Researcher: The surface this nanobody covers is a stretch of strand and a neighbouring helix on an ADP ribosyltransferase domain-containing protein from an unclassified Methanimicrococcus.

The target, possibly one domain of that protein, is: MIDEKELVGFNALNIDNSIRKSRADRDYVVYRGVKDIDWIENPNVGGTFTEDAFGSFSLDFNRALKYSDPEKPILFQLKLRKGMNALYLDKAENEILCPRKSTYIITKIESFKIENINKRVKIYSIEKI

The starting nanobody is: QVQLQESGGGLVQPGGSLRLSCTASESIFDFDELGWYRQISGKERELVARIKTSTGATDYSDSVKGRFTITRDNTKNTVYLQMNSLKRGDTAVYYCNAKRFINSNTLSIWGQGTQVTVSS

This is the structural model for those sequences.
């Protein structure tokens, strides 16, 4: 699972084209694990950030969680609405690529206990703007 | 951060009644299930009652069936536990809980708990 994976051997224009031709066929909730949020200037509700790279998200919560810091897990949760540009890339990772240079807004920040592993996770709900 | 605020605990005689309230700081429909758990001294936390937010379907532990009722008020983001015919064995700290189910994971927010003491 990747949140900043570079697709080795792929031309970025080819990936751009593939995403441009692809649309979400229904609503999805997708997740992305990150090591920290220090790279976001305003990491509060209402804050925005722009991702220059392709956004790598997963339908699988556990896959996304693996890319977070195990001491301090942080996930982005994105509502991917029907018709949005997104490419389903990898069945094994349940990976969805979102267009590069996307801007997101933070709509909610929540901390949960994950019962099955007795750990806490901080989840930033985001939406593409 | 969503917070759960419990109230209504206290001291009551056997056979008496109490009503617990748990208010969420945000919409309860952001969760899949709301519930009440209790921790009897010296024991592990156990389910008392739960309600599915989408259907309103309820489930109760055997020890409280027929005596306790879980309800909700969607306009107040509040879930209630009506406790009737209280017994000394119901003495415990009662916790409000809100769960999201994501894939095979259960994500929870817990209240701080409210003490219920059944004693004469």
């Amino acid at each position: 699972m990747i949140d900043e994976k570079e697709l080795v051997g792929f031309n970025a224009l080819n990936i751009d084209n593939s995403i441009r031709k692809s649309r979400a066929d229904r609503d999805y909730v997708v997740y992305r694990g990150v090591k920290d949020i220090d790279w976001i200037e305003n990491p509060n509700v209402g804050g925005t950030f722009t991702e220059d790279a392709f956004g790598s998200f997963s339908l699988d919560f556990n896959r996304a969680l693996k890319y977070s810091d195990p001491e301090k897990p942080i996930l982005f949760q994105l509502k991917l609405r029907k018709g949005m540009n997104a490419l389903y890339l990898d069945k094994a990772e349940n990976e969805i690529l979102c267009p590069r240079k996307s801007t997101y807004i933070i709509t909610k920040i929540e901390s949960f206990k994950i019962e099955n592993i007795n750990k806490r996770v901080k989840i930033y709900s985001i939406e593409k703007i | 951060q969503v917070q759960l605020q419990e109230s209504g605990g206290g001291l009551v005689q056997p056979g008496g009644s109490l009503r617990l309230s748990c208010t969420a700081s945000e919409s309860i429909f952001d969760f899949d299930e709301l519930g009440w758990y209790r921790q009897i001294s010296g024991k592990e936390r156990e389910l008392v009652a739960r309600i599915k937010t989408s259907t309103g379907a309820t489930d109760y532990s055997d020890s409280v069936k027929g005596r306790f009722t879980i309800t909700r008020d969607n306009t107040k983001n509040t879930v209630y536990l009506q406790m009737n015919s209280l017994k000394r064995g119901d003495t415990a700290v009662y916790y409000c809980n809100a769960k999201r189910f994501i894939n095979s994971n259960t994500l929870s927010i817990w209240g701080q708990g409210t003490q219920v003491t059944v004693s004469s």

Modeller: Every structure and outcome here is computed, with nothing measured in a lab. Numbering runs sequentially along each chain, not by an antibody scheme. Each design is built on and compared with the baseline, the best so far.

Researcher: In the binder's CDR3, N103 hydrogen-bonds to target F61's backbone, L107 rests on target F61, F112 and I114, and I109 on F112. Assume N103→D, L107→K and I109→R are introduced. Is binding predicted to drop?

Modeller: Yes, sharply, and no reliable bound arrangement emerges. Charges probably suit this hydrophobic patch poorly, though no replacement can be singled out.

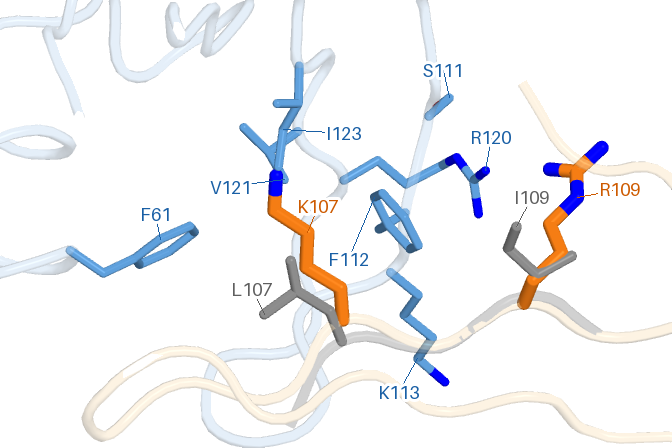
L107→K and I109→R overlaid on the baseline pose near target F61 and F112, with old side chains gray, new ones orange and target residues blue. In every panel, a dashed line is a polar contact in that particular model; the description keeps to bonds found in a majority of the models.

Researcher: Binder S108 pairs backbones with target K113 and hydrogen-bonds to E115. Does S108→T, with I109→R beside target F112, weaken or strengthen the association?

Modeller: It weakens the predicted association. T108 keeps the pairing, but both it and binder W110 lack the E115 hydrogen bond. R109 trades F112 for a bond to target S111's backbone and approaches target R120, which may repel it.

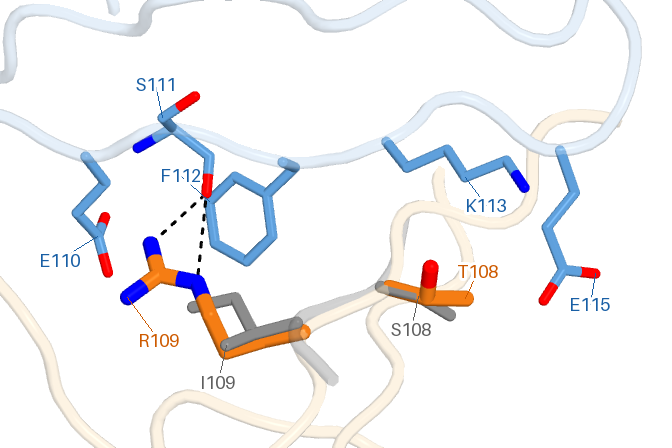
S108→T and I109→R beside target S111, F112, K113 and E115.

Researcher: Binder T106 lies against target E115, their backbones paired. Does T106→V improve binding, or is it a liability?

Modeller: Neither; it's predicted to be neutral, so the baseline stays. Valine keeps both contacts, suggesting the hydroxyl is dispensable.

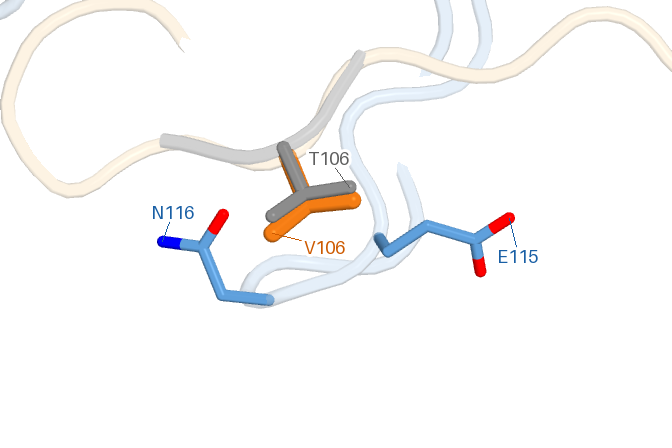
T106→V beside target E115 and N116.

Researcher: Does S108→G alone, removing the side chain that bonds to target E115, make a better binder?

Modeller: No, a worse one, as modelled. The pairing with target K113 survives, but this residue's E115 contacts go. Glycine may also loosen the strand.

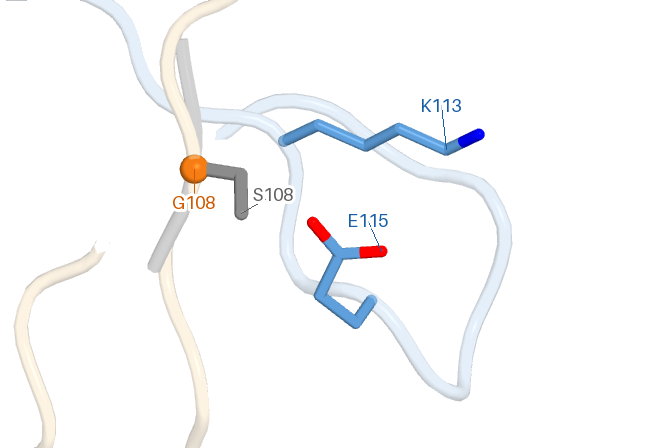
S108→G beside target K113 and E115.

Researcher: Binder I102 nestles against target Y31 and F61. Assess whether I102→Y damages binding.

Modeller: It does; predicted binding suffers badly, and the nanobody's placement becomes uncertain. Tyrosine is probably too bulky beside those rings.

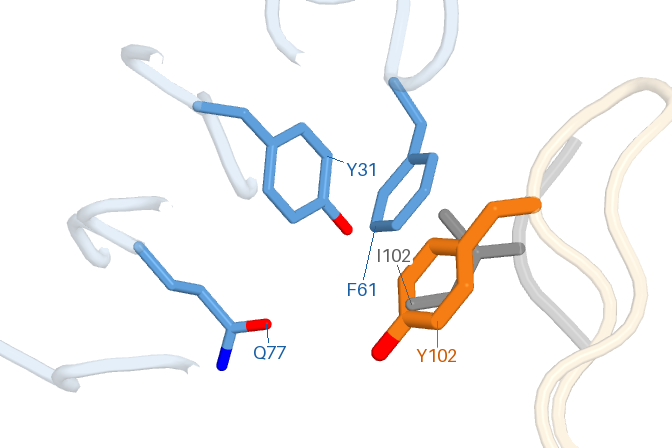
I102→Y among target Y31, F61 and Q77.

Researcher: Assume L107→I is introduced where leucine meets target F61, F112 and I114. Is binding predicted to drop?

Modeller: Yes, it is. Isoleucine keeps F112 and I114 but misses F61, and binder N105 loses I114. Branching nearer the backbone seems to fit less well.

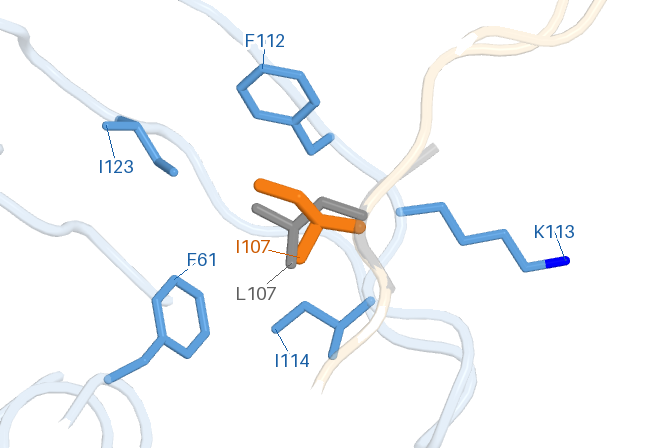
L107→I among target F61, F112 and I114.

Researcher: Binder R100 hydrogen-bonds to target Q77 and touches F112, S104 grazes target N62 and N116, and S108 holds K113 and E115. Do R100→L, S104→F and S108→V weaken or strengthen the association?

Modeller: They greatly weaken it in the prediction, leaving no trustworthy complex. Lost hydrogen bonds or added bulk could be responsible.

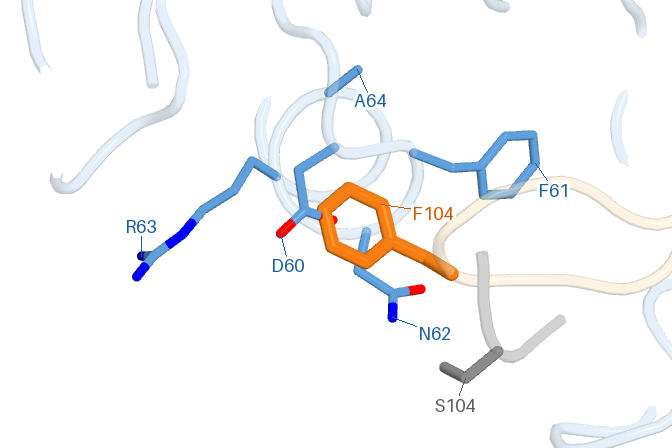
S104→F overlaid on the baseline pose near target F61, N62 and R63.

Researcher: Take N103→I at the bond to target F61, S104→V at that grazing position, and S108→R at the bond to target E115. Improvement or liability?

Modeller: A large predicted liability, with no dependable pose. Isoleucine cannot supply asparagine's side-chain bond, and arginine may crowd the strand, but the effects are inseparable.

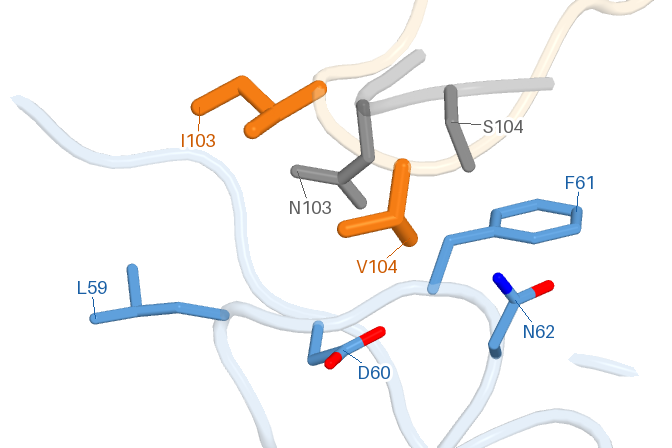
N103→I and S104→V overlaid on the baseline pose near target L59, D60, F61 and N62.

Researcher: Binder N105 touches target F61 and I114 and hydrogen-bonds to N62 and N116. Does N105→Y, with N103→A and S104→G at those same loop positions, make a better binder?

Modeller: Yes, by prediction, and all three enter the baseline. Y105 keeps F61, I114 and the N62 bond, drops the N116 bond and reaches target L65. A103 rests on F61, binder V2 pairs backbones with target I109, and binder I102 loses target Y31. The ring may cover more hydrophobic surface while glycine eases the turn, but neither is isolated.

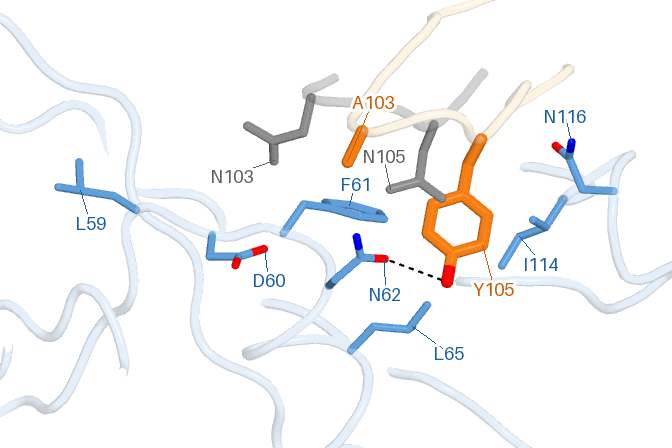
N105→Y and N103→A near target F61, N62, L65 and I114.

Researcher: Binder F31, in CDR1, touches target F112, and I102 now touches just target F61. Assess whether F31→Y with I102→V damages binding.

Modeller: It doesn't; predicted binding improves, and both are carried forward. Binder Y31 keeps F112 and adds packing and a hydrogen bond with target E110, while V102 retains F61. Binder R100 loses a salt bridge to E110. The new hydroxyl plausibly helps, though valine may contribute.

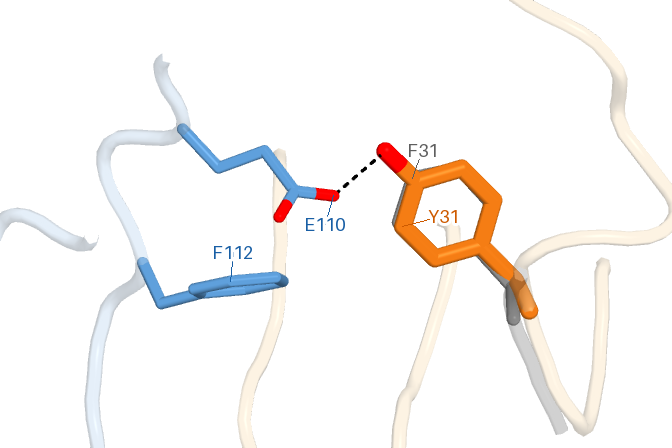
F31→Y beside target E110 and F112.

Researcher: Binder R100 still hydrogen-bonds to target Q77. Assume R100→I is introduced. Is binding predicted to drop?

Modeller: Yes, it's predicted to drop. Isoleucine settles against target F112, which apparently cannot repay the lost Q77 bond.

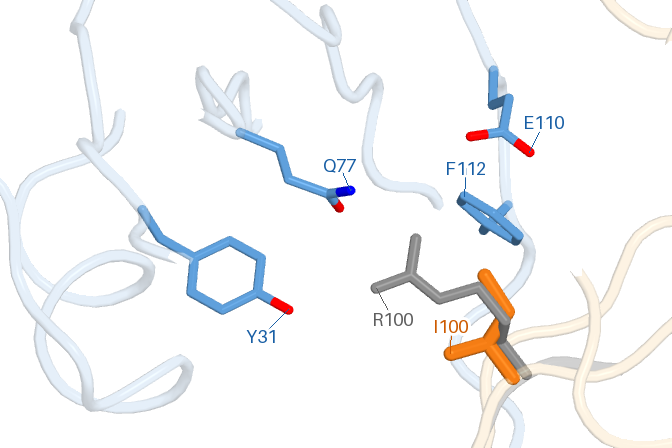
R100→I near target Q77, E110 and F112.

Researcher: Binder A103 now only brushes target F61 and N62. Does A103→Q weaken or strengthen the association?

Modeller: It strengthens the modelled association and joins the baseline. Glutamine hydrogen-bonds to the backbones of target L59 and F61 and lies against D60 and F61, so its long amide likely suits this exposed backbone. Binder R100 regains its E110 salt bridge, while Y105 loses its N62 bond.

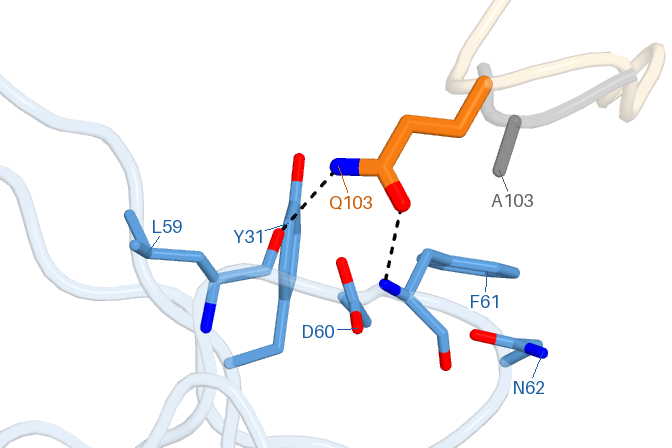
A103→Q beside target L59, D60 and F61.

Researcher: Binder E26 scarcely reaches target K108. Does E26→P improve binding, or is it a liability?

Modeller: Neither; the prediction is about level, and E26 stays. Proline is just as peripheral. The bridge from binder R100 to target E110 disappears, suggesting it matters little.

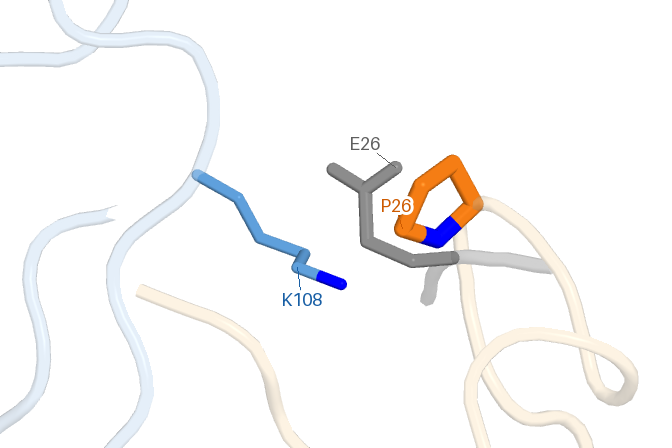
E26→P near target K108.

Researcher: Binder G104's backbone hydrogen-bonds to target N116, and L107 sits on target F61, F112 and I114. Do G104→L and L107→V make a better binder?

Modeller: No, a far worse one by prediction, without a credible pose. Valine may be too short for the patch, and leucine may strain the turn.

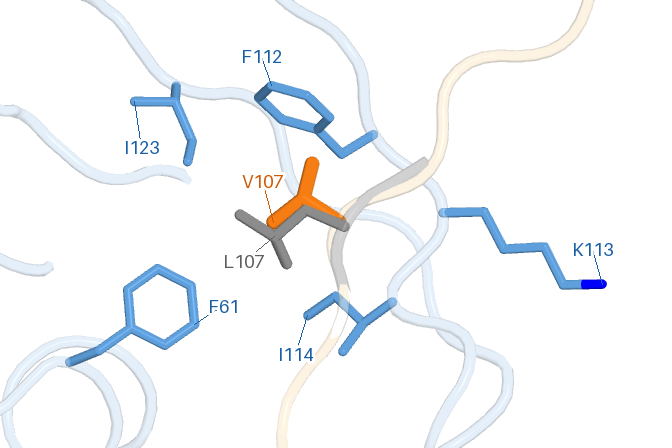
L107→V overlaid on the baseline pose near target F61, F112 and I114.

Researcher: Assess whether L107→N on that patch, with S108→H where serine holds target K113 and E115, damages binding.

Modeller: It does; computed binding suffers severely, and no contacts can be trusted. Burying an amide among hydrophobic residues is probably costly, and histidine may fit poorly.

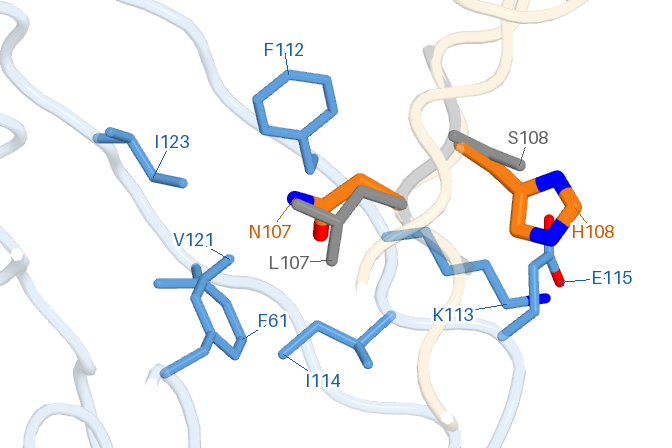
L107→N and S108→H overlaid on the baseline pose near target F61, F112, I114 and E115.

Researcher: Binder Q103 bonds to target L59 and F61, Y105 covers target F61, N62 and I114, and binder I109 touches F112. Assume Q103→M, Y105→L and I109→N are introduced. Is binding predicted to drop?

Modeller: Yes, steeply. M103 loses both bonds, though it touches target D60 and its backbone bonds to N62. L105 and N109 keep their predecessors' partners. Losing the amide and thinning the hydrophobic cover may both count.

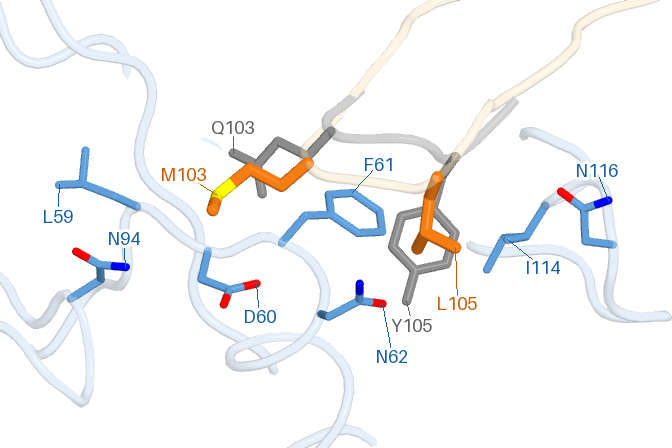
Y105→L and Q103→M near target L59, D60, F61, N62 and I114.

Researcher: Binder D30 forms a salt bridge with target K108. Does D30→R, with L107→F on the hydrophobic patch, weaken or strengthen the association?

Modeller: It's predicted to weaken it greatly. R30 bridges to target E110 but sits against the like-charged K108, and binder V2 loses its pairing with target I109. F107 keeps leucine's partners and adds target I123. Repulsion or crowding could be the cause; the contacts don't settle it.

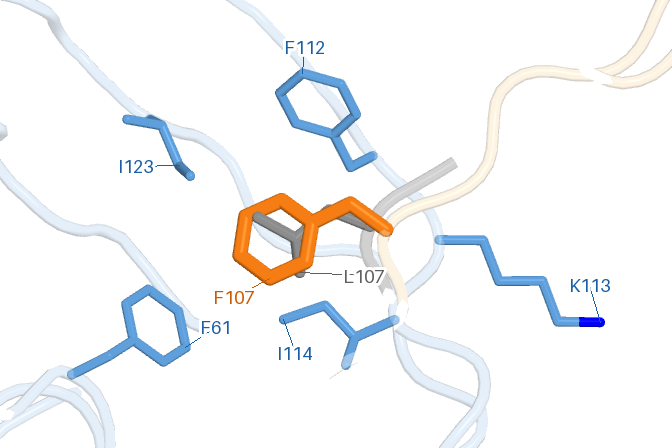
L107→F among target F61, F112, I114 and I123.

Researcher: Which design is best overall?

Modeller: The one carrying F31→Y, I102→V, N103→Q by way of alanine, S104→G and N105→Y. It is predicted to bind far better than the start, with a confidently modelled interface.

Its sequence is: QVQLQESGGGLVQPGGSLRLSCTASESIFDYDELGWYRQISGKERELVARIKTSTGATDYSDSVKGRFTITRDNTKNTVYLQMNSLKRGDTAVYYCNAKRFVQGYTLSIWGQGTQVTVSS

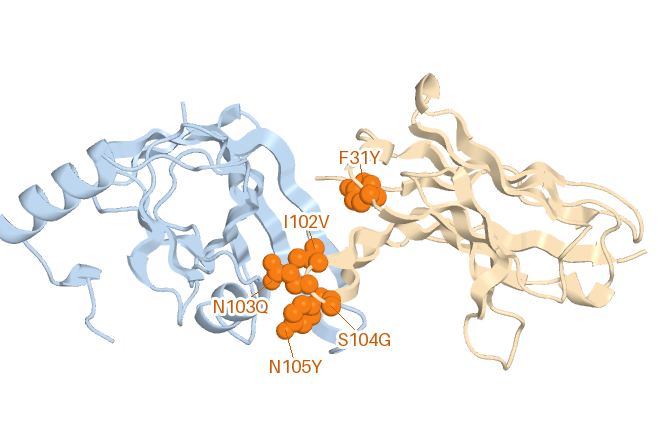
The whole final complex, with the target pale blue, the binder pale orange and side chains that differ from the start as orange spheres.

Researcher: What does this target want from a binder?

Modeller: The predictions favor a CDR3 that covers target F61, F112 and I114 while binder positions 106 and 108 pair backbones with target E115 and K113. Single replacements support leucine at 107 for hydrophobic fit, serine at 108 to bond with E115, arginine at 100 to reach target Q77, and glutamine at 103 for the backbone of target L59 and F61.

From combined replacements, with less certain credit, they favor tyrosines at binder 31 and 105, valine at 102 and glycine at 104, along with keeping binder I109 hydrophobic and D30 acidic opposite target K108. Position 26 tolerates proline, and 106 valine. They disfavor tyrosine at 102, reshaping L107, and combinations that put charged or polar side chains at 107 or 109.